# Fitting an antibody to a mycobacterial CdiI immunity protein

How can one binder accommodate acidic side chains, basic ones, aromatic rings and bare backbone within a single patch? That is the problem posed by this site on a CdiI immunity protein domain-containing protein from Mycobacteriaceae. Covering a polar group strips away its water, so a binder must offer something in return while still matching the shape of the surface.

The target sequence: MEVVARFAASPEAQEGYLRGLGVGVDELALEFDDLYVHERLALTDQQAVYASEIGRRLDEMSRAADSGPWSFSALGSDRRWADLREIAAALLTSFIEHD

The starting antibody Fv, with heavy-chain and light-chain variable domains: VH: EVQLVQSGAEVKKPGESLKISCKGSGYIVYSAWIGWVRQMPGKGLEWMGIIYAGDSDTRYSPSFQGQVTISADKSITTAYLQWSSLKASDTAMYYCARLTRRGNFGYWGQGTLVTVSS VL: DIVMTQTPLSSPVTLGQPASISCRSSQSLSDSNDMNGLSWLQQRPGQPPRLLIYDASYRFSGVPDRFSGSGAGTDFTLKISRVEAEDVGVYYCMQGFQFPATFGGGTKVEIK

Co-folded model of the target and the binder:
Amino acid sequence: MEVVARFAASPEAQEGYLRGLGVGVDELALEFDDLYVHERLALTDQQAVYASEIGRRLDEMSRAADSGPWSFSALGSDRRWADLREIAAALLTSFIEHD
Amino acid sequence: EVQLVQSGAEVKKPGESLKISCKGSGYIVYSAWIGWVRQMPGKGLEWMGIIYAGDSDTRYSPSFQGQVTISADKSITTAYLQWSSLKASDTAMYYCARLTRRGNFGYWGQGTLVTVSS
Amino acid sequence: DIVMTQTPLSSPVTLGQPASISCRSSQSLSDSNDMNGLSWLQQRPGQPPRLLIYDASYRFSGVPDRFSGSGAGTDFTLKISRVEAEDVGVYYCMQGFQFPATFGGGTKVEIK
Repeated sequence: MEVVARFAASPEAQEGYLRGLGVGVDELALEFDDLYVHERLALTDQQAVYASEIGRRLDEMSRAADSGPWSFSALGSDRRWADLREIAAALLTSFIEHD
Repeated sequence: EVQLVQSGAEVKKPGESLKISCKGSGYIVYSAWIGWVRQMPGKGLEWMGIIYAGDSDTRYSPSFQGQVTISADKSITTAYLQWSSLKASDTAMYYCARLTRRGNFGYWGQGTLVTVSS
Repeated sequence: DIVMTQTPLSSPVTLGQPASISCRSSQSLSDSNDMNGLSWLQQRPGQPPRLLIYDASYRFSGVPDRFSGSGAGTDFTLKISRVEAEDVGVYYCMQGFQFPATFGGGTKVEIK
């Protein structure tokens, strides 16, 4: 839940969190990958679709093998992060409204 | 958590073939860069190459191009390193590593010791 | 290829005292976003390498805060603020900025 909320947070909130810990932007992805082990979460079908789409988009960012999306400035300027925020917001709402 | 488990130690003779493995465990995604690193006895680390497990895009260090084959089986989350004909100079520890999404070598296997001697 | 040069080759240190390791690259590792493609790895005796620091200054998950990285461009430093017995091993810098990735020659940290 906290990890999803961080993905949905504003770029400024994400940067504050990350800089406060002394870690880079990929920490958001590391936290997601560590937490969203398929069998541990008992997700609904809809929640599983959202989580899978986050994972797929992170895979594409990783495949590109460039540093562009992983800078702090990219949090606010790269559409890939904006898209991730939208999916995370939908997933977060699903947890709050249903289960 | 991400874990990489490599196949066991090997004792081989020159001229023999060998294929060693690196299996991801935990919630490993098939779409990951997996790299191989050689460490000769008493020596430092040498980057051999990487493969993107999702589509098998493979990139070799020039020093290792044509010397080894890196491959992957995405369906079992496993990467491979193989030799068609081992030499005594291939005696070394071989590590696999999974890159973080940013591209850093964040997760390492335990190593596979390969000994090639007559 | 980018050449990575580490100094010193060996760093004997008294327990509880600081250690400092230098890494210099033959080319700048800075990209257009001022990110530096430089990592620090630790290899304890008989163990695989372990990522300590990425992008010059960020600690990887589970790494104690006595480890810190600094530097940019071509000149980078790893510091251990208070060396513990478990910090014995060989430390490598590595660049992932330009293909092919390359490692420094290593610095052995040991207790004297």

Residues are numbered sequentially along each chain, without a standard antibody scheme. All structures and outcomes here are computed predictions, and none comes from a laboratory measurement. Each candidate is made from and compared with the best design so far, called the reference.

## The light-chain loops and heavy-chain CDR-H3

Light-chain Tyr58, in CDR-L2, rests against target Gly22, Val23, Gly24 and Phe72. With phenylalanine in place of Tyr58, is predicted binding increased, decreased or unchanged?

Essentially unchanged, so the starting design remains the reference. Phenylalanine touches the same target residues, which suggests that the tyrosine hydroxyl adds little on this largely nonpolar patch.

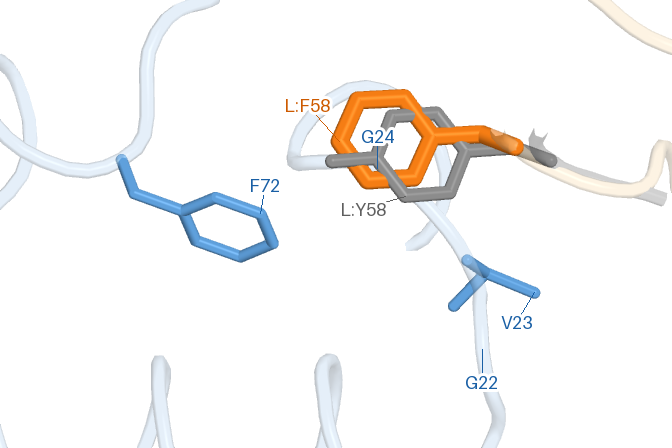
Phenylalanine (orange) in place of light-chain Tyr58 (gray), with target Gly22, Val23, Gly24 and Phe72 in blue. Only one of the repeated predictions is pictured each time, with dashes for its possible hydrogen bonds; only those that persist from model to model count as bonds in the text.

Light-chain Met35, in CDR-L1, lies against target Trp70 and Ser71. Is phenylalanine in place of Met35 a predicted improvement or a regression?

A regression, and methionine stays. The candidate has no reliably modelled bound arrangement, so its contacts cannot be read. A rigid ring may fit poorly where a flexible side chain can bend around the target's tryptophan.

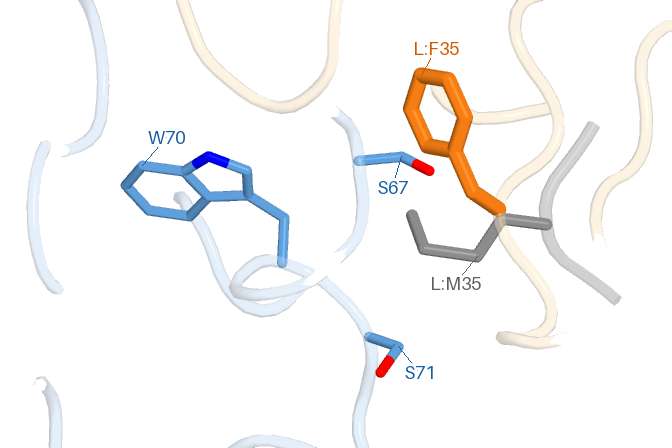
Phenylalanine in place of light-chain Met35, overlaid on the reference pose beside target Ser67, Trp70 and Ser71.

Heavy-chain Arg101, in CDR-H3, forms salt bridges with target Asp33 and Asp59. It also hydrogen-bonds to target Ser62 and the backbone of Leu58, and touches Ala29 and Trp70. Is the target expected to be bound less tightly with aspartate in place of Arg101?

Yes, far less tightly, and the change is dropped. No dependable complex emerges. The likely reason is that a short, negative side chain gives up the salt bridges and brings like charge toward the target's aspartates.

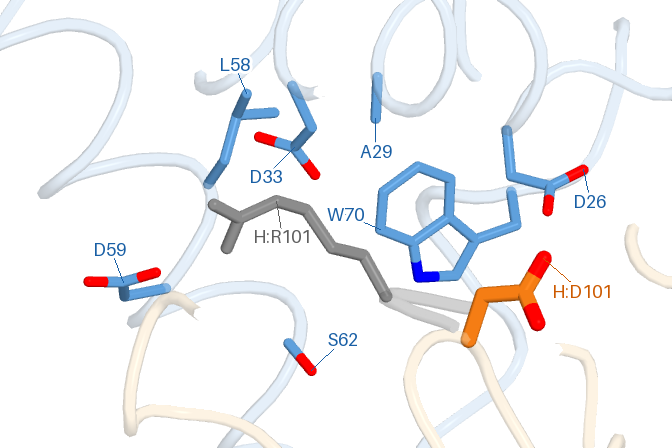
Aspartate in place of heavy-chain Arg101, overlaid on the reference pose among target residues including Asp33, Asp59 and Trp70.

## Light-chain CDR-L3 and the framework

Light-chain Phe99, in CDR-L3, has no consistent contact with the target. Could asparagine in place of Phe99 boost predicted affinity?

Yes, modelled binding improves, and this candidate becomes the reference. Asparagine makes no lasting target contact either, while heavy-chain Arg101 loses its touch on target Ala29. The contacts do not explain the gain, though an indirect effect on neighbouring loops is possible.

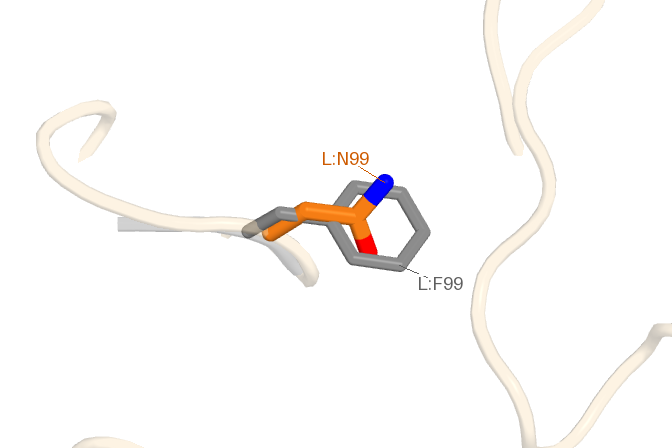
Asparagine in place of light-chain Phe99, with no target residue near enough to draw.

In the new reference, light-chain Tyr54, a framework residue, touches target Gly24 and Asp26, hydrogen-bonding to the glycine's backbone and to the aspartate. Does threonine in place of Tyr54 increase predicted binding, decrease it or leave it unchanged?

It increases it, and threonine is carried forward alongside light-chain Asn99. The smaller residue has no regular target contact, but light-chain Arg59 now hydrogen-bonds to the backbone of target Leu21 and pairs backbone to backbone with target Gly22. Removing the bulky ring may let CDR-L2 settle against this stretch of main chain.

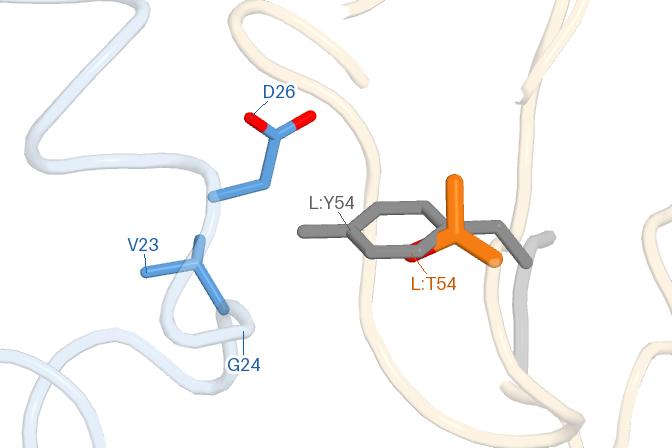
Threonine in place of light-chain Tyr54, near target Val23, Gly24 and Asp26.

## Around the target's aspartates and serine-bearing loop

Heavy-chain Arg101 still pairs with target Asp33 and Asp59, while light-chain Tyr58 covers target Val23, Gly24 and Phe72. Is a candidate with isoleucine in place of Arg101 and aspartate in place of Tyr58 an improvement or a regression?

A large predicted regression, and neither change is kept. The antibody cannot be placed on the target with confidence. Isoleucine cannot form salt bridges, and aspartate brings charge to a nonpolar patch, so either or both could be responsible.

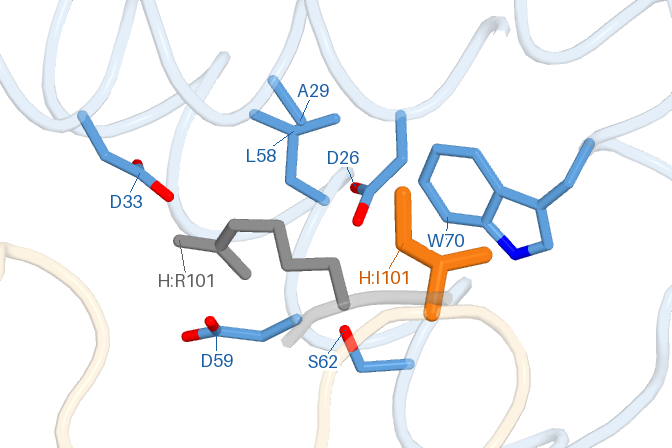
Isoleucine in place of heavy-chain Arg101, overlaid on the reference pose near target Asp33, Leu58, Asp59 and Trp70.

Light-chain Asn33, in CDR-L1, hydrogen-bonds to target Ser67 in the reference. Will the modelled hold on the target be looser with leucine in place of Asn33?

Yes, much looser, so asparagine stays. The prediction yields no trustworthy binding geometry. Leucine is similar in size but its side chain cannot hydrogen-bond, which suggests that polarity matters beside this target loop.

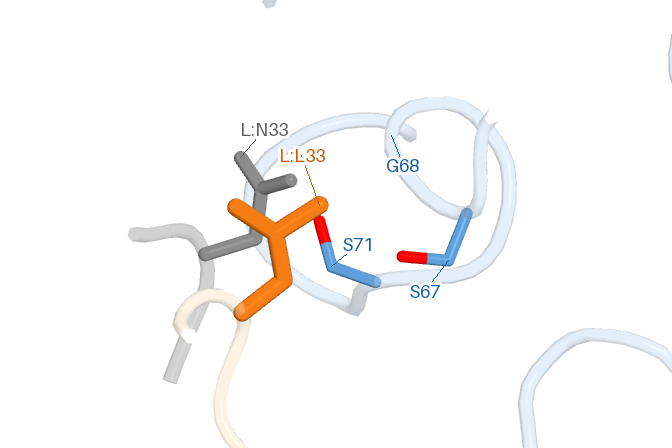
Leucine in place of light-chain Asn33, with target Ser67, Gly68 and Ser71.

Could predicted affinity rise with valine in place of heavy-chain Arg101, the partner of target Asp33 and Asp59, together with isoleucine in place of light-chain Tyr58, which meets target Val23, Gly24 and Phe72?

No, it is predicted to fall sharply, and the reference stands. There is no credible pose to inspect. The changes cannot be separated, but every candidate lacking heavy-chain Arg101 fares badly, consistent with a need for its reach and positive charge.

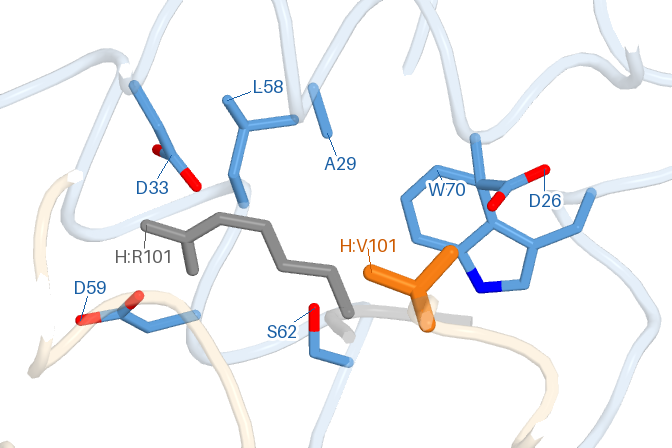
Valine in place of heavy-chain Arg101, among target residues including Asp33, Asp59, Ser62 and Trp70.

## Heavy-chain CDR-H2 and target Arg63

Heavy-chain Asp57 sits against target Arg63 and forms a salt bridge with it. With serine in place of Asp57, is computed binding increased, decreased or unchanged?

Greatly decreased, and aspartate is retained. The bound arrangement becomes uncertain. Serine probably fails to replace the negative charge, which may also offset the repulsion between target Arg63 and nearby heavy-chain Arg59.

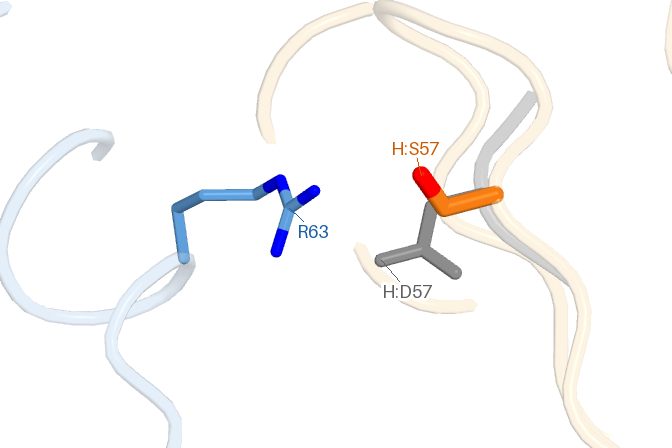
Serine in place of heavy-chain Asp57, overlaid on the reference pose beside target Arg63.

Heavy-chain Tyr52 also leans on target Arg63. Is glutamate in place of Tyr52 an improvement or a regression in predicted binding?

A large regression, so tyrosine stays. No convincing complex is modelled. Although glutamate could in principle pair with arginine, heavy-chain Asp55 and Asp57 already do so. Another acid may crowd like charges together while removing the ring that supports the target's side chain.

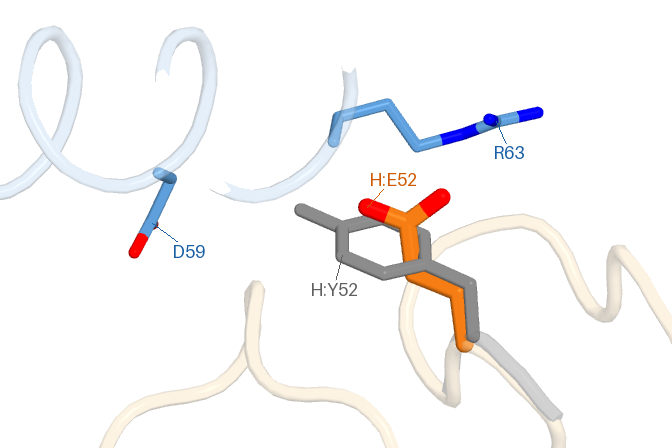
Glutamate in place of heavy-chain Tyr52, overlaid on the reference pose with target Asp59 and Arg63.

## The flanks of the interface

Light-chain Tyr58 contacts target Val23, Gly24 and Phe72. Now that the reference carries light-chain Thr54 and Asn99, is the target predicted to be bound less tightly with phenylalanine in place of Tyr58?

No, about equally tightly, and the reference is kept. The ring preserves those contacts, although heavy-chain Ile28 loses touch with target Tyr36. The hydroxyl appears dispensable in both settings.

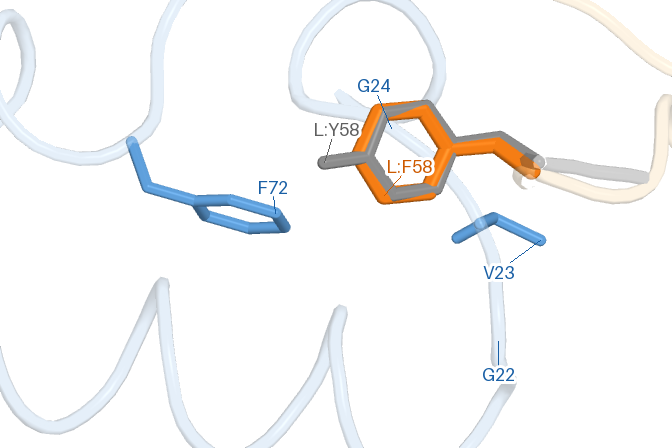
Phenylalanine in place of light-chain Tyr58, beside target Gly22, Val23, Gly24 and Phe72.

Heavy-chain Ile28, in CDR-H1, nestles against target Tyr36 and Val37, and light-chain Tyr58 occupies its patch by target Phe72. Could tryptophan in place of Ile28, with methionine in place of Tyr58, strengthen modelled binding?

No, it is expected to weaken binding, and both changes are set aside. Methionine keeps the tyrosine's contacts, but tryptophan only grazes target Val37, and heavy-chain Trp33 no longer rests on target Arg63. The bulky new ring may fit poorly, though a cost from methionine cannot be excluded.

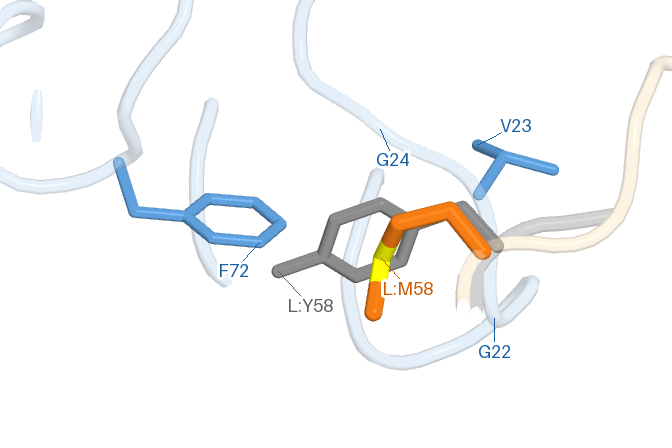
Methionine in place of light-chain Tyr58, with target Gly22, Val23, Gly24 and Phe72.

Light-chain Met35 now spans target Ser67, Trp70 and Ser71. Does proline in place of Met35 raise predicted binding, lower it or leave it level?

It lowers it, so methionine remains. Proline still touches target Trp70 and Ser71, and light-chain Asp34 picks up target Ser67 with a hydrogen bond. Elsewhere, heavy-chain Trp33 loses its hydrogen bond to the backbone of target Ser62, and heavy-chain Ile28 and Asp57 lose close packing with target Tyr36 and Arg63, respectively. Since phenylalanine also does worse here, the position may need a long, flexible side chain.

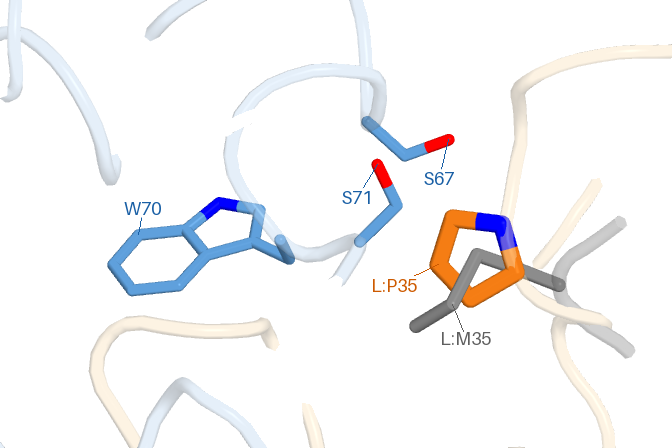
Proline in place of light-chain Met35, with target Ser67, Trp70 and Ser71.

Heavy-chain Ile28 touches target Tyr36 and Val37, and heavy-chain Tyr52 supports target Arg63. Is tryptophan in place of Ile28, combined with glutamate in place of Tyr52, a predicted improvement or a regression?

A regression, and the reference holds. Neither new residue keeps a stable target contact. Heavy-chain Trp33 lets go of target Ser62 and Arg63, and heavy-chain Asp55 loses its salt bridge, so disruption around target Arg63 is a plausible cause. The contacts do not explain why the pair does less harm than the glutamate alone.

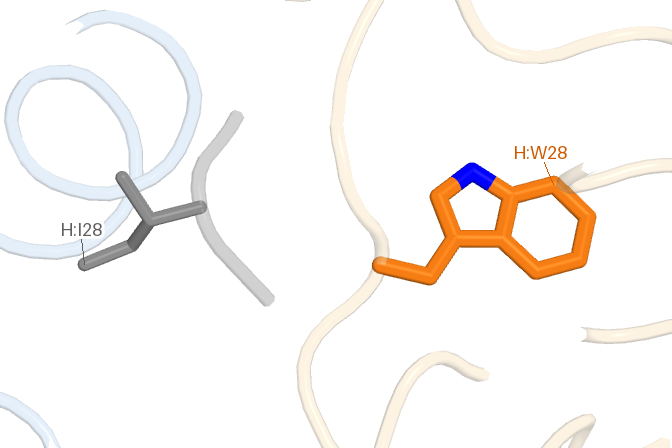
Tryptophan in place of heavy-chain Ile28, with the reference binder overlaid on the new pose and no target residue near enough to draw.

Heavy-chain Gly54, in CDR-H2, and light-chain Ser30, in CDR-L1, both lack persistent target contacts. Is the target expected to be bound less tightly with aspartate in place of Gly54 and valine in place of Ser30?

No, more tightly, and this candidate becomes the reference. Neither new residue consistently touches the target, but heavy-chain Arg101 gains a hydrogen bond to target Ser62, and light-chain Asn33 comes against target Gly68. The benefit may come from small shifts in the loops, and it cannot be assigned to either change alone.

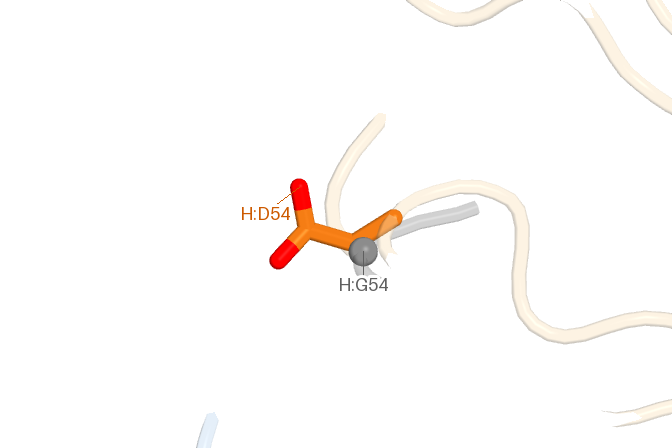
Aspartate in place of heavy-chain Gly54, with no target residue near enough to draw.

## The interface as a whole

Which design comes out best? It is the one with heavy-chain Asp54 and light-chain Val30, Thr54 and Asn99. Its predicted binding is far better than the starting design's, and its interface is modelled with confidence.

Its sequence: VH: EVQLVQSGAEVKKPGESLKISCKGSGYIVYSAWIGWVRQMPGKGLEWMGIIYADDSDTRYSPSFQGQVTISADKSITTAYLQWSSLKASDTAMYYCARLTRRGNFGYWGQGTLVTVSS VL: DIVMTQTPLSSPVTLGQPASISCRSSQSLVDSNDMNGLSWLQQRPGQPPRLLITDASYRFSGVPDRFSGSGAGTDFTLKISRVEAEDVGVYYCMQGFQNPATFGGGTKVEIK

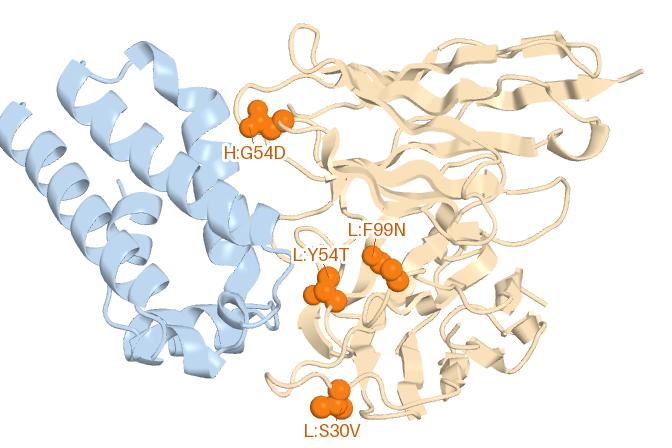
The whole final complex, with the target pale blue, the binder pale orange and the side chains that differ from the start as orange spheres.

What does this target want from a binder? The predictions favor a long, positive side chain at heavy-chain position 101, where arginine reaches target Asp33 and Asp59. Around target Arg63, they favor the acids of heavy-chain Asp55 and Asp57 together with the rings of heavy-chain Trp33 and Tyr52.

On the light chain, they favor polar Asn33 facing target Ser67, flexible Met35 against target Trp70 and Ser71, and either tyrosine or phenylalanine at position 58. Threonine is preferred to tyrosine at light-chain position 54, apparently helping light-chain Arg59 reach the target's backbone.

The predictions argue against removing the salt bridges, trading heavy-chain Tyr52 for an acid, making light-chain Asn33 nonpolar or replacing light-chain Met35 with a rigid residue. Tryptophan at heavy-chain position 28 is doubtful, though it appears only in paired changes. The favored approach is to preserve the central contacts and vary their surroundings, since none of the retained new residues steadily touches the target itself.